Mutating a minibinder against a ChrR-like cupin domain

The target is a ChrR-like cupin domain-containing protein from Enterobacterales.

Target sequence: MHKRTLASLHYENMPYDGVHYHILKRETPGHTALLKLDAGSRQPARFHPGWVKLMVLSGELKVDDQTLQPHEMLIIPANTAYTVQAITEVICLAISELDGAELAR

Starting binder sequence: SKTLEERAEEFLEKAKAGELTSEEIKQGIAEILDALFAHIEDLSPEEIKRIIEALKSGVAILFAKQNQ

This is the structural model for those sequences.
Amino acid sequence: MHKRTLASLHYENMPYDGVHYHILKRETPGHTALLKLDAGSRQPARFHPGWVKLMVLSGELKVDDQTLQPHEMLIIPANTAYTVQAITEVICLAISELDGAELAR
Amino acid sequence: SKTLEERAEEFLEKAKAGELTSEEIKQGIAEILDALFAHIEDLSPEEIKRIIEALKSGVAILFAKQNQ
């Protein structure tokens, strides 16, 4: 059995299967978070009211048609829908200008 | 004055020495990341790499403390 869910037991409430979310700093109306994604996890398309700055620390993360390697960064503009898929287990940091994400389907 | 690279390394050394609480580690990671994005255009590739490695190590230490 793969241990991807074991790592999530140490984080905040996880709204999506295989995603572990930990707030590092709240700077209302935004925040900075650490994300840990189980290998193979896939999240539905979403968007944020503000920009999101994302940096991969380990693993391979697919964002739409791009694959981010460790140490690569991506800025997602406000109100821009994107999907996320962890190719491997991923650890990444995210800065959100404004709290609140919405599903885009 | 200290460079962002020196701040990141000093942060990591304190975290490794057990001198920082989990909350201080979280705060340090967030502050160094904010600064990295703000100054990315002014940093050399080598400085960026070292800052990112310090962030990765800080995250690993944070996870280890939370698993205890």

All structures and binding outcomes here are computational predictions, and none has been measured.

Mutant 1. V59→H changes a valine in the binder's third helix that rests against L34 and L57, both on target strands. The predicted interaction with the target suffers, and the parent sequence stays. The mutant cannot be placed reliably on the target, so its contacts are unknown. A larger, polar imidazole is probably a poor match for a spot lined by leucines.

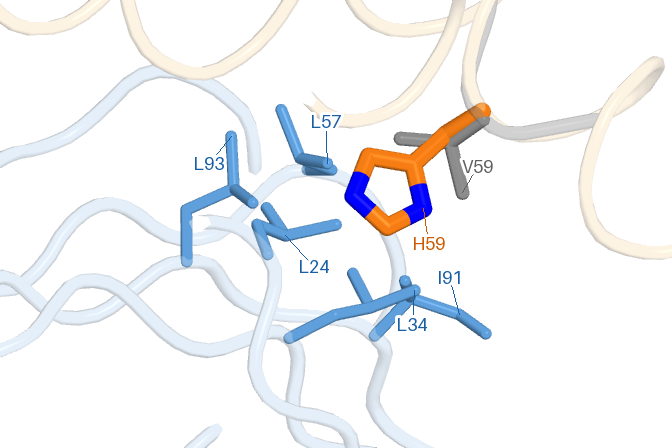
V59→H overlaid on the parent pose near target L34 and L57, with the old side chain gray, the new one orange and target residues blue. The close-ups each come from a single predicted structure, whose polar contacts are dashed; the discussion ignores those that don't recur across predictions.

Mutant 2. F63→L replaces an aromatic ring, one turn further along the same helix, that touches target L34. In this model, the mutation leaves the binder better at binding the target, and it becomes the parent sequence. Leucine keeps the L34 contact and adds one with Y11, in a target loop. The smaller side chain may settle between strand and loop more easily than a rigid ring.

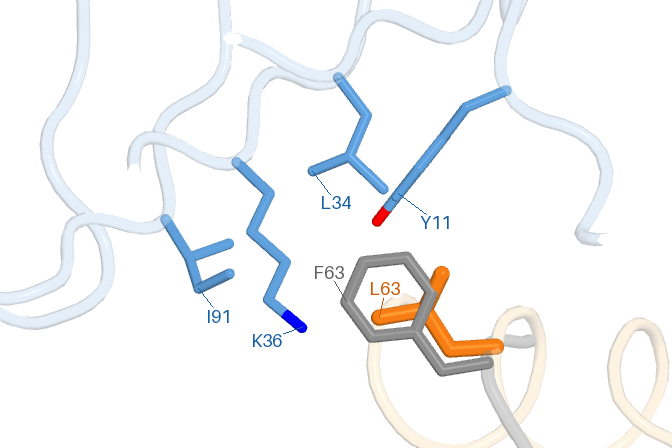
F63→L with target Y11, L34, K36 and I91.

Mutant 3. F37→Q alters the binder's second helix, where the phenylalanine lies across target K53, M55, M73, I75 and I95. Applied to the parent sequence, it strongly disfavors predicted binding and is dropped. No dependable model of the complex emerges. The ring covers a broad, mostly nonpolar patch, and a slender side chain ending in an amide would likely leave much of that bare.

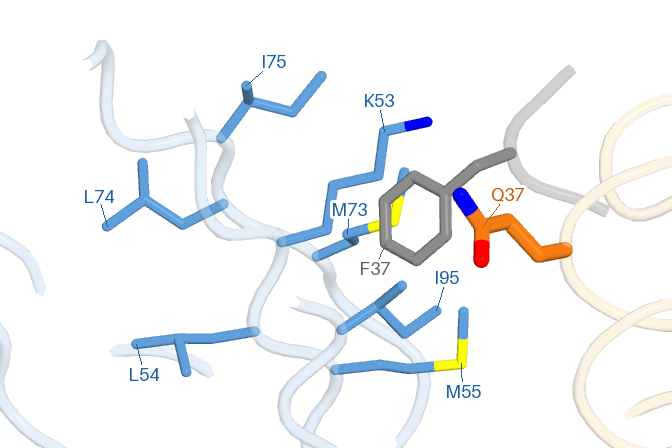
F37→Q with the target strand residues around K53, M55, M73 and I75.

Mutant 4. Consider L36→M, at the neighboring binder position, where leucine contacts target M73. Relative to the parent sequence, predicted affinity is sharply lowered, so leucine stays. The methionine touches target M55 instead of M73. Losing a compact, branched side chain for a flexible one may loosen the packing, though this small shift in contacts hardly explains so large a drop.

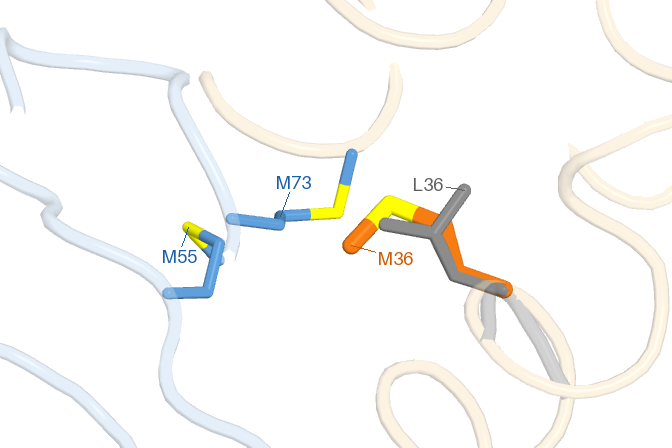
L36→M with target M55 and M73.

Mutant 5. Let's talk about V59→I, which adds one methylene to the binder valine lying against target L34 and L57. It hurts predicted binding badly and is not kept. The binder's position on the target becomes uncertain. Isoleucine is hydrophobic and β-branched like valine, so polarity cannot be the trouble here. Taken with the histidine result, this suggests that position 59 has little room to spare.

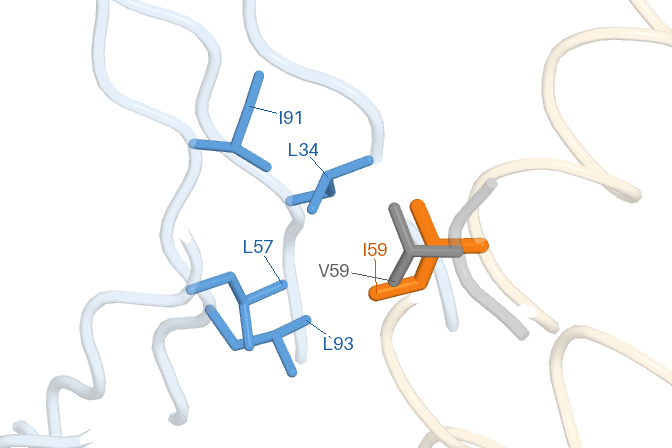
V59→I with target L34, L57, I91 and L93.

Mutant 6. F37→L puts an aliphatic side chain in place of the binder ring that spans target K53, M55, M73, I75 and I95. Under this mutation, computed binding is far worse, and the parent sequence stands. As with glutamine, there is no trustworthy pose to inspect. Hydrophobicity alone is apparently not enough, and the patch seems to need the size and flat face of the ring.

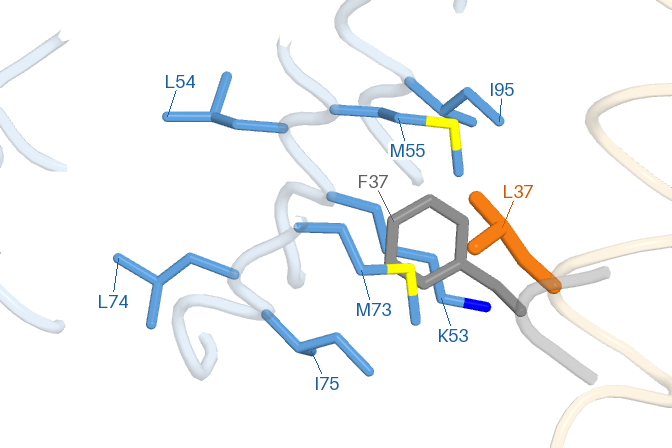
F37→L with the target strand residues around K53, M55, M73 and I75.

Mutant 7. L63→Y replaces the binder leucine that sits against target Y11 and L34. The predicted interaction suffers severely, so leucine is retained. The model does not settle on a convincing binding mode. Both phenylalanine and tyrosine fare worse than leucine here, which suggests that a bulky ring fits awkwardly beside the target loop.

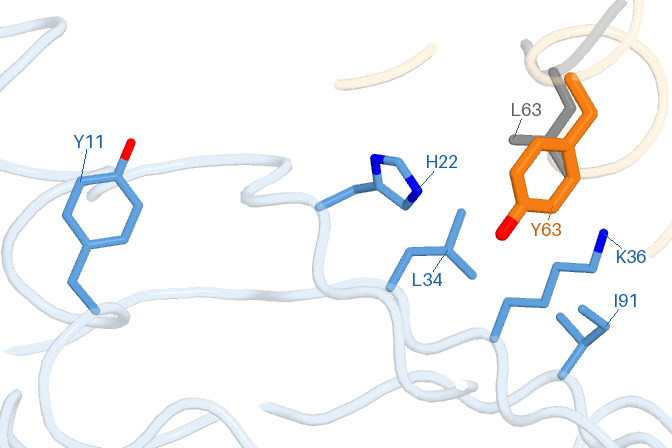
L63→Y with target Y11, H22, L34, K36 and I91.

Mutant 8. L33→Y changes a leucine in the binder's second helix that nestles among target M55, L93 and I95. In this model, the mutant is much worse at binding the target, and it is set aside. Its placement is too doubtful to read contacts from. Tyrosine probably asks this nonpolar site to take both extra bulk and a hydroxyl, which is costly to bury without a hydrogen-bond partner.

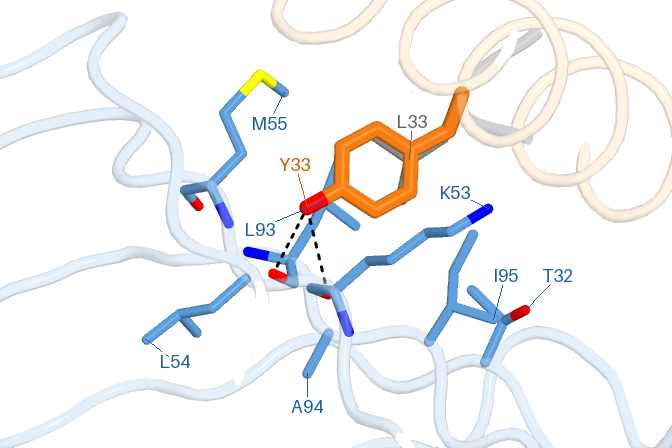
L33→Y with the target strand residues around M55, L93 and I95.

Mutant 9. I52→A trims a side chain in the binder's third helix that contacts target M55 and H71. Applied to the parent sequence, it strongly favors predicted binding and is carried forward. Alanine still touches both residues, while binder L36 now reaches target M55, binder I48 reaches M73 and binder K49 reaches H71. Binder F37 gives up its contact with target I95. The isoleucine may have been acting as a wedge, so that removing it lets the surrounding helical surface sit closer.

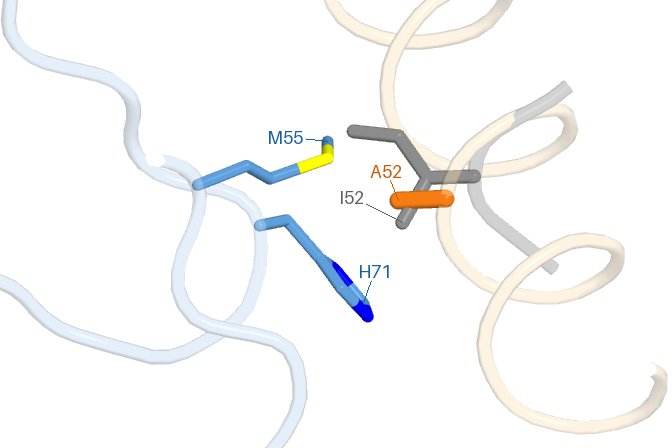
I52→A with target M55 and H71.

Mutant 10. Consider I40→W, which puts a large indole where the binder's second helix touches target M73. Predicted affinity is neither appreciably raised nor lowered, and the parent sequence keeps isoleucine. Tryptophan also lies against M73, while binder I48 loses its contact with that residue. The position seems open enough to take a big side chain without profiting from it.

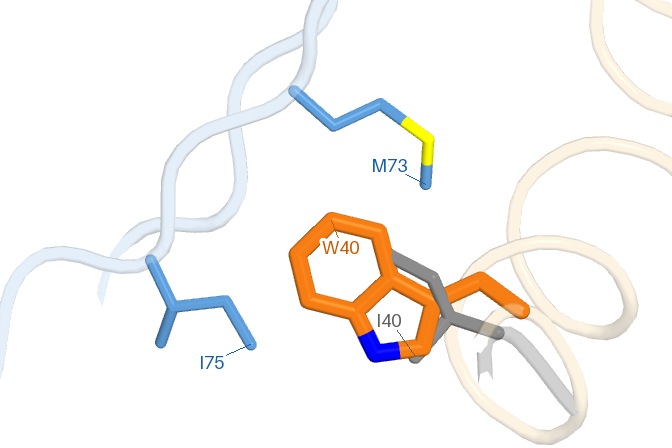
I40→W with target M73 and I75.

Mutant 11. Let's talk about L33→F, a ring with no hydroxyl in place of the binder leucine among target M55, L93 and I95. It hurts predicted binding and is not adopted. Phenylalanine keeps those contacts and also meets target L54 and A94, so touching more residues need not mean a better fit. The ring probably crowds a site suited to leucine, and the heavier penalty for tyrosine is consistent with an added cost for the hydroxyl.

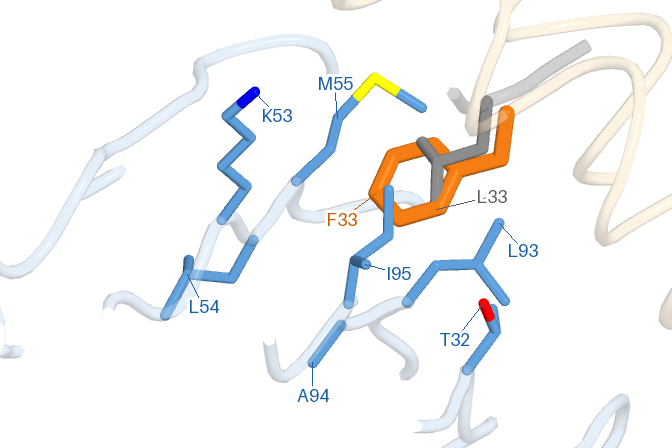
L33→F with the target strand residues around L54, M55, L93, A94 and I95.

Mutant 12. A52→M lengthens the binder side chain facing target M55 and H71. Under this mutation, modelled binding is far worse, and alanine stays. Methionine holds both contacts and extends to target M73, but its neighbors pay for it: binder L36 loses target M55, I48 loses M73 and E53 loses H71. With isoleucine also inferior to alanine, the likely lesson is that bulk here holds the rest of the binder away.

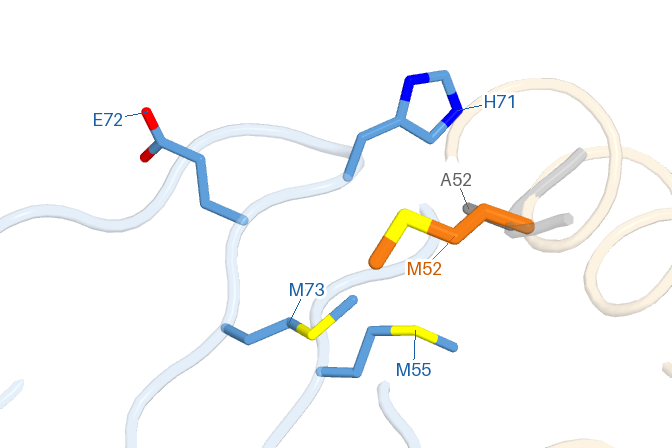
A52→M with target M55, H71, E72 and M73.

Mutant 13. L63→E introduces a charge at a binder leucine that, in the current parent sequence, touches only target L34. The predicted interaction benefits, and this mutant becomes the new parent. Glutamate leaves L34, lies against target L9, hydrogen-bonds to Y11 and forms a salt bridge with K36, while binder V59 loses touch with target L57. The gain plausibly comes from a flexible side chain delivering a carboxylate to polar partners that leucine and phenylalanine cannot bond with.

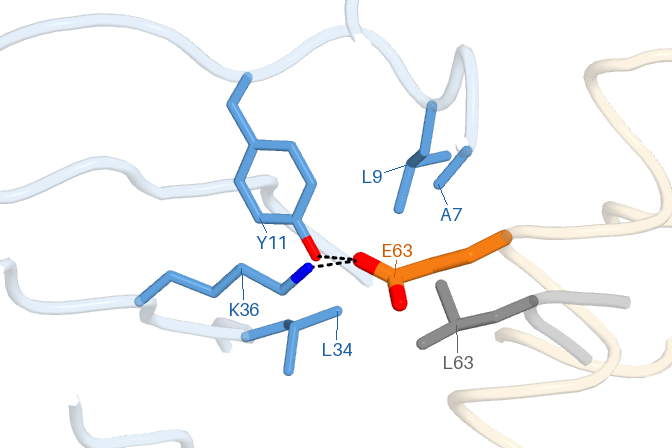
L63→E with target A7, L9, Y11, L34 and K36.

Mutant 14. I40→Y places a phenol at the binder position contacting target M73. In this model, it leaves the binder no better or worse at binding the target, and it is not carried forward. Tyrosine touches both M73 and I75, and binder F37 picks up target M55. These additions bring no clear return, which, as with tryptophan, points to a tolerant position at the edge of the interface.

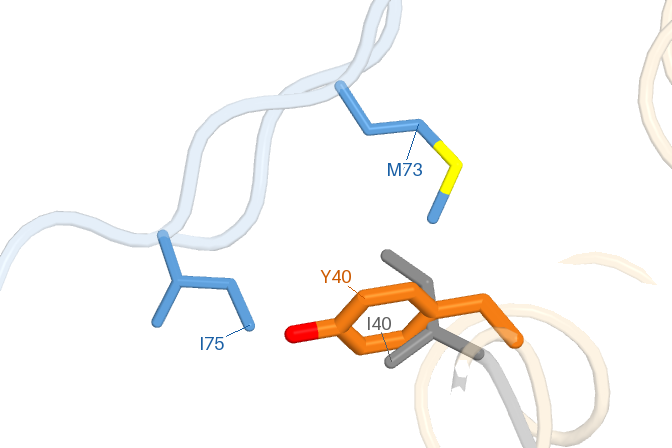
I40→Y with target M73 and I75.

Mutant 15. K26→S shortens a lysine in the binder's second helix that hydrogen-bonds to target H22 and lies along H22 and L24. Applied to the parent sequence, it is essentially binding-neutral in the prediction, so lysine remains. Serine keeps only the L24 contact. The lost hydrogen bond seems to be worth little, perhaps because water competes for it and a long lysine is costly to hold still.

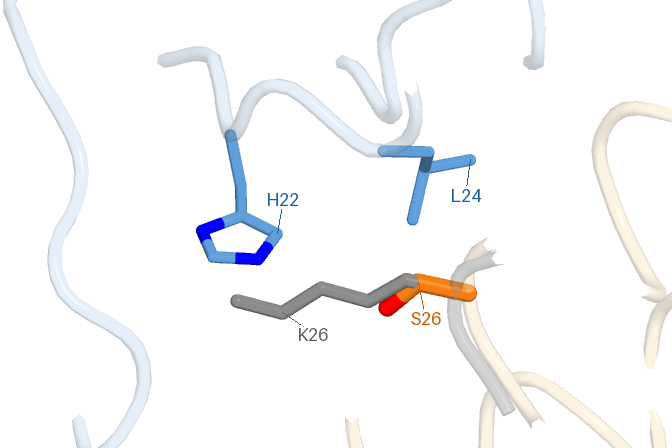
K26→S with target H22 and L24.

Mutant 16. Consider N67→S, near the binder's C-terminus, where asparagine makes no persistent contact with the target. Predicted affinity stays about where it was, and the parent sequence is unchanged. Serine does not engage the target either. Exchanging small polar residues outside the interface would be expected to matter little.

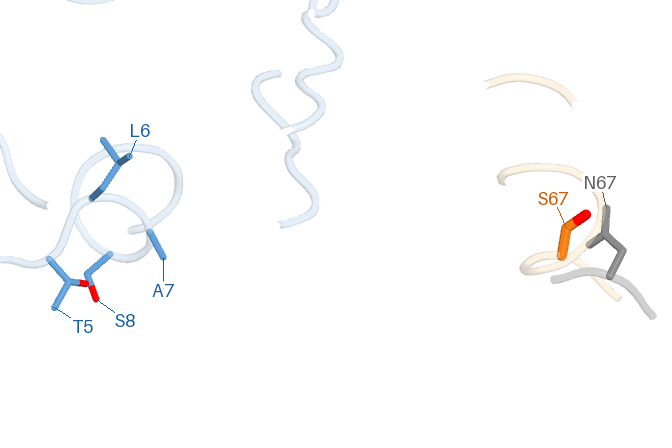
N67→S with target T5, L6, A7 and S8.

Mutant 17. Let's talk about E53→K, which reverses the charge of a residue in the binder's third helix that leans on target H71. It doesn't noticeably change predicted binding, and glutamate is kept. Lysine leans on H71 too. The contact probably relies on the aliphatic stem common to both side chains more than on either charge.

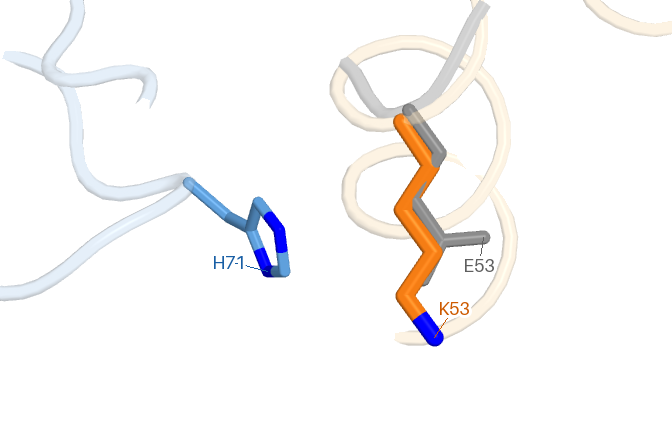
E53→K with target H71.

The best design carries I52→A + F63→E, the latter reached by way of leucine. It is predicted to bind far better than the starting design, and its interface is modelled with confidence.

Final binder sequence: SKTLEERAEEFLEKAKAGELTSEEIKQGIAEILDALFAHIEDLSPEEIKRIAEALKSGVAILEAKQNQ

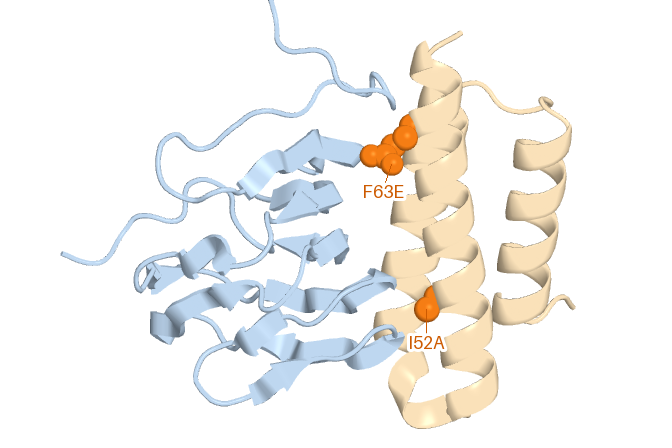
The whole final complex, with the target pale blue, the binder pale orange and the side chains that differ from the start as orange spheres.

Against this target, the predictions favor closely fitted nonpolar side chains on the strands and an acidic one beside the loop. Binder position 33 does best as leucine among target M55, L93 and I95, and position 36 as leucine against M55 and M73. Position 37 calls for phenylalanine over target K53, L54, M73 and I75. On the third helix, small residues are preferred: alanine at 52, facing target M55 and H71, and valine at 59, facing L34. Glutamate is favored at 63, where it can pair with target Y11 and K36.

The predictions argue against rings at binder positions 33 and 63, methionine at 36, leucine or glutamine at 37, and larger side chains at 52 or 59. Positions 26, 40, 53 and 67 tolerate the substitutions tried but gain nothing from them. Extra contacts alone are a poor guide on this surface, where the largest predicted gain comes from making a side chain smaller.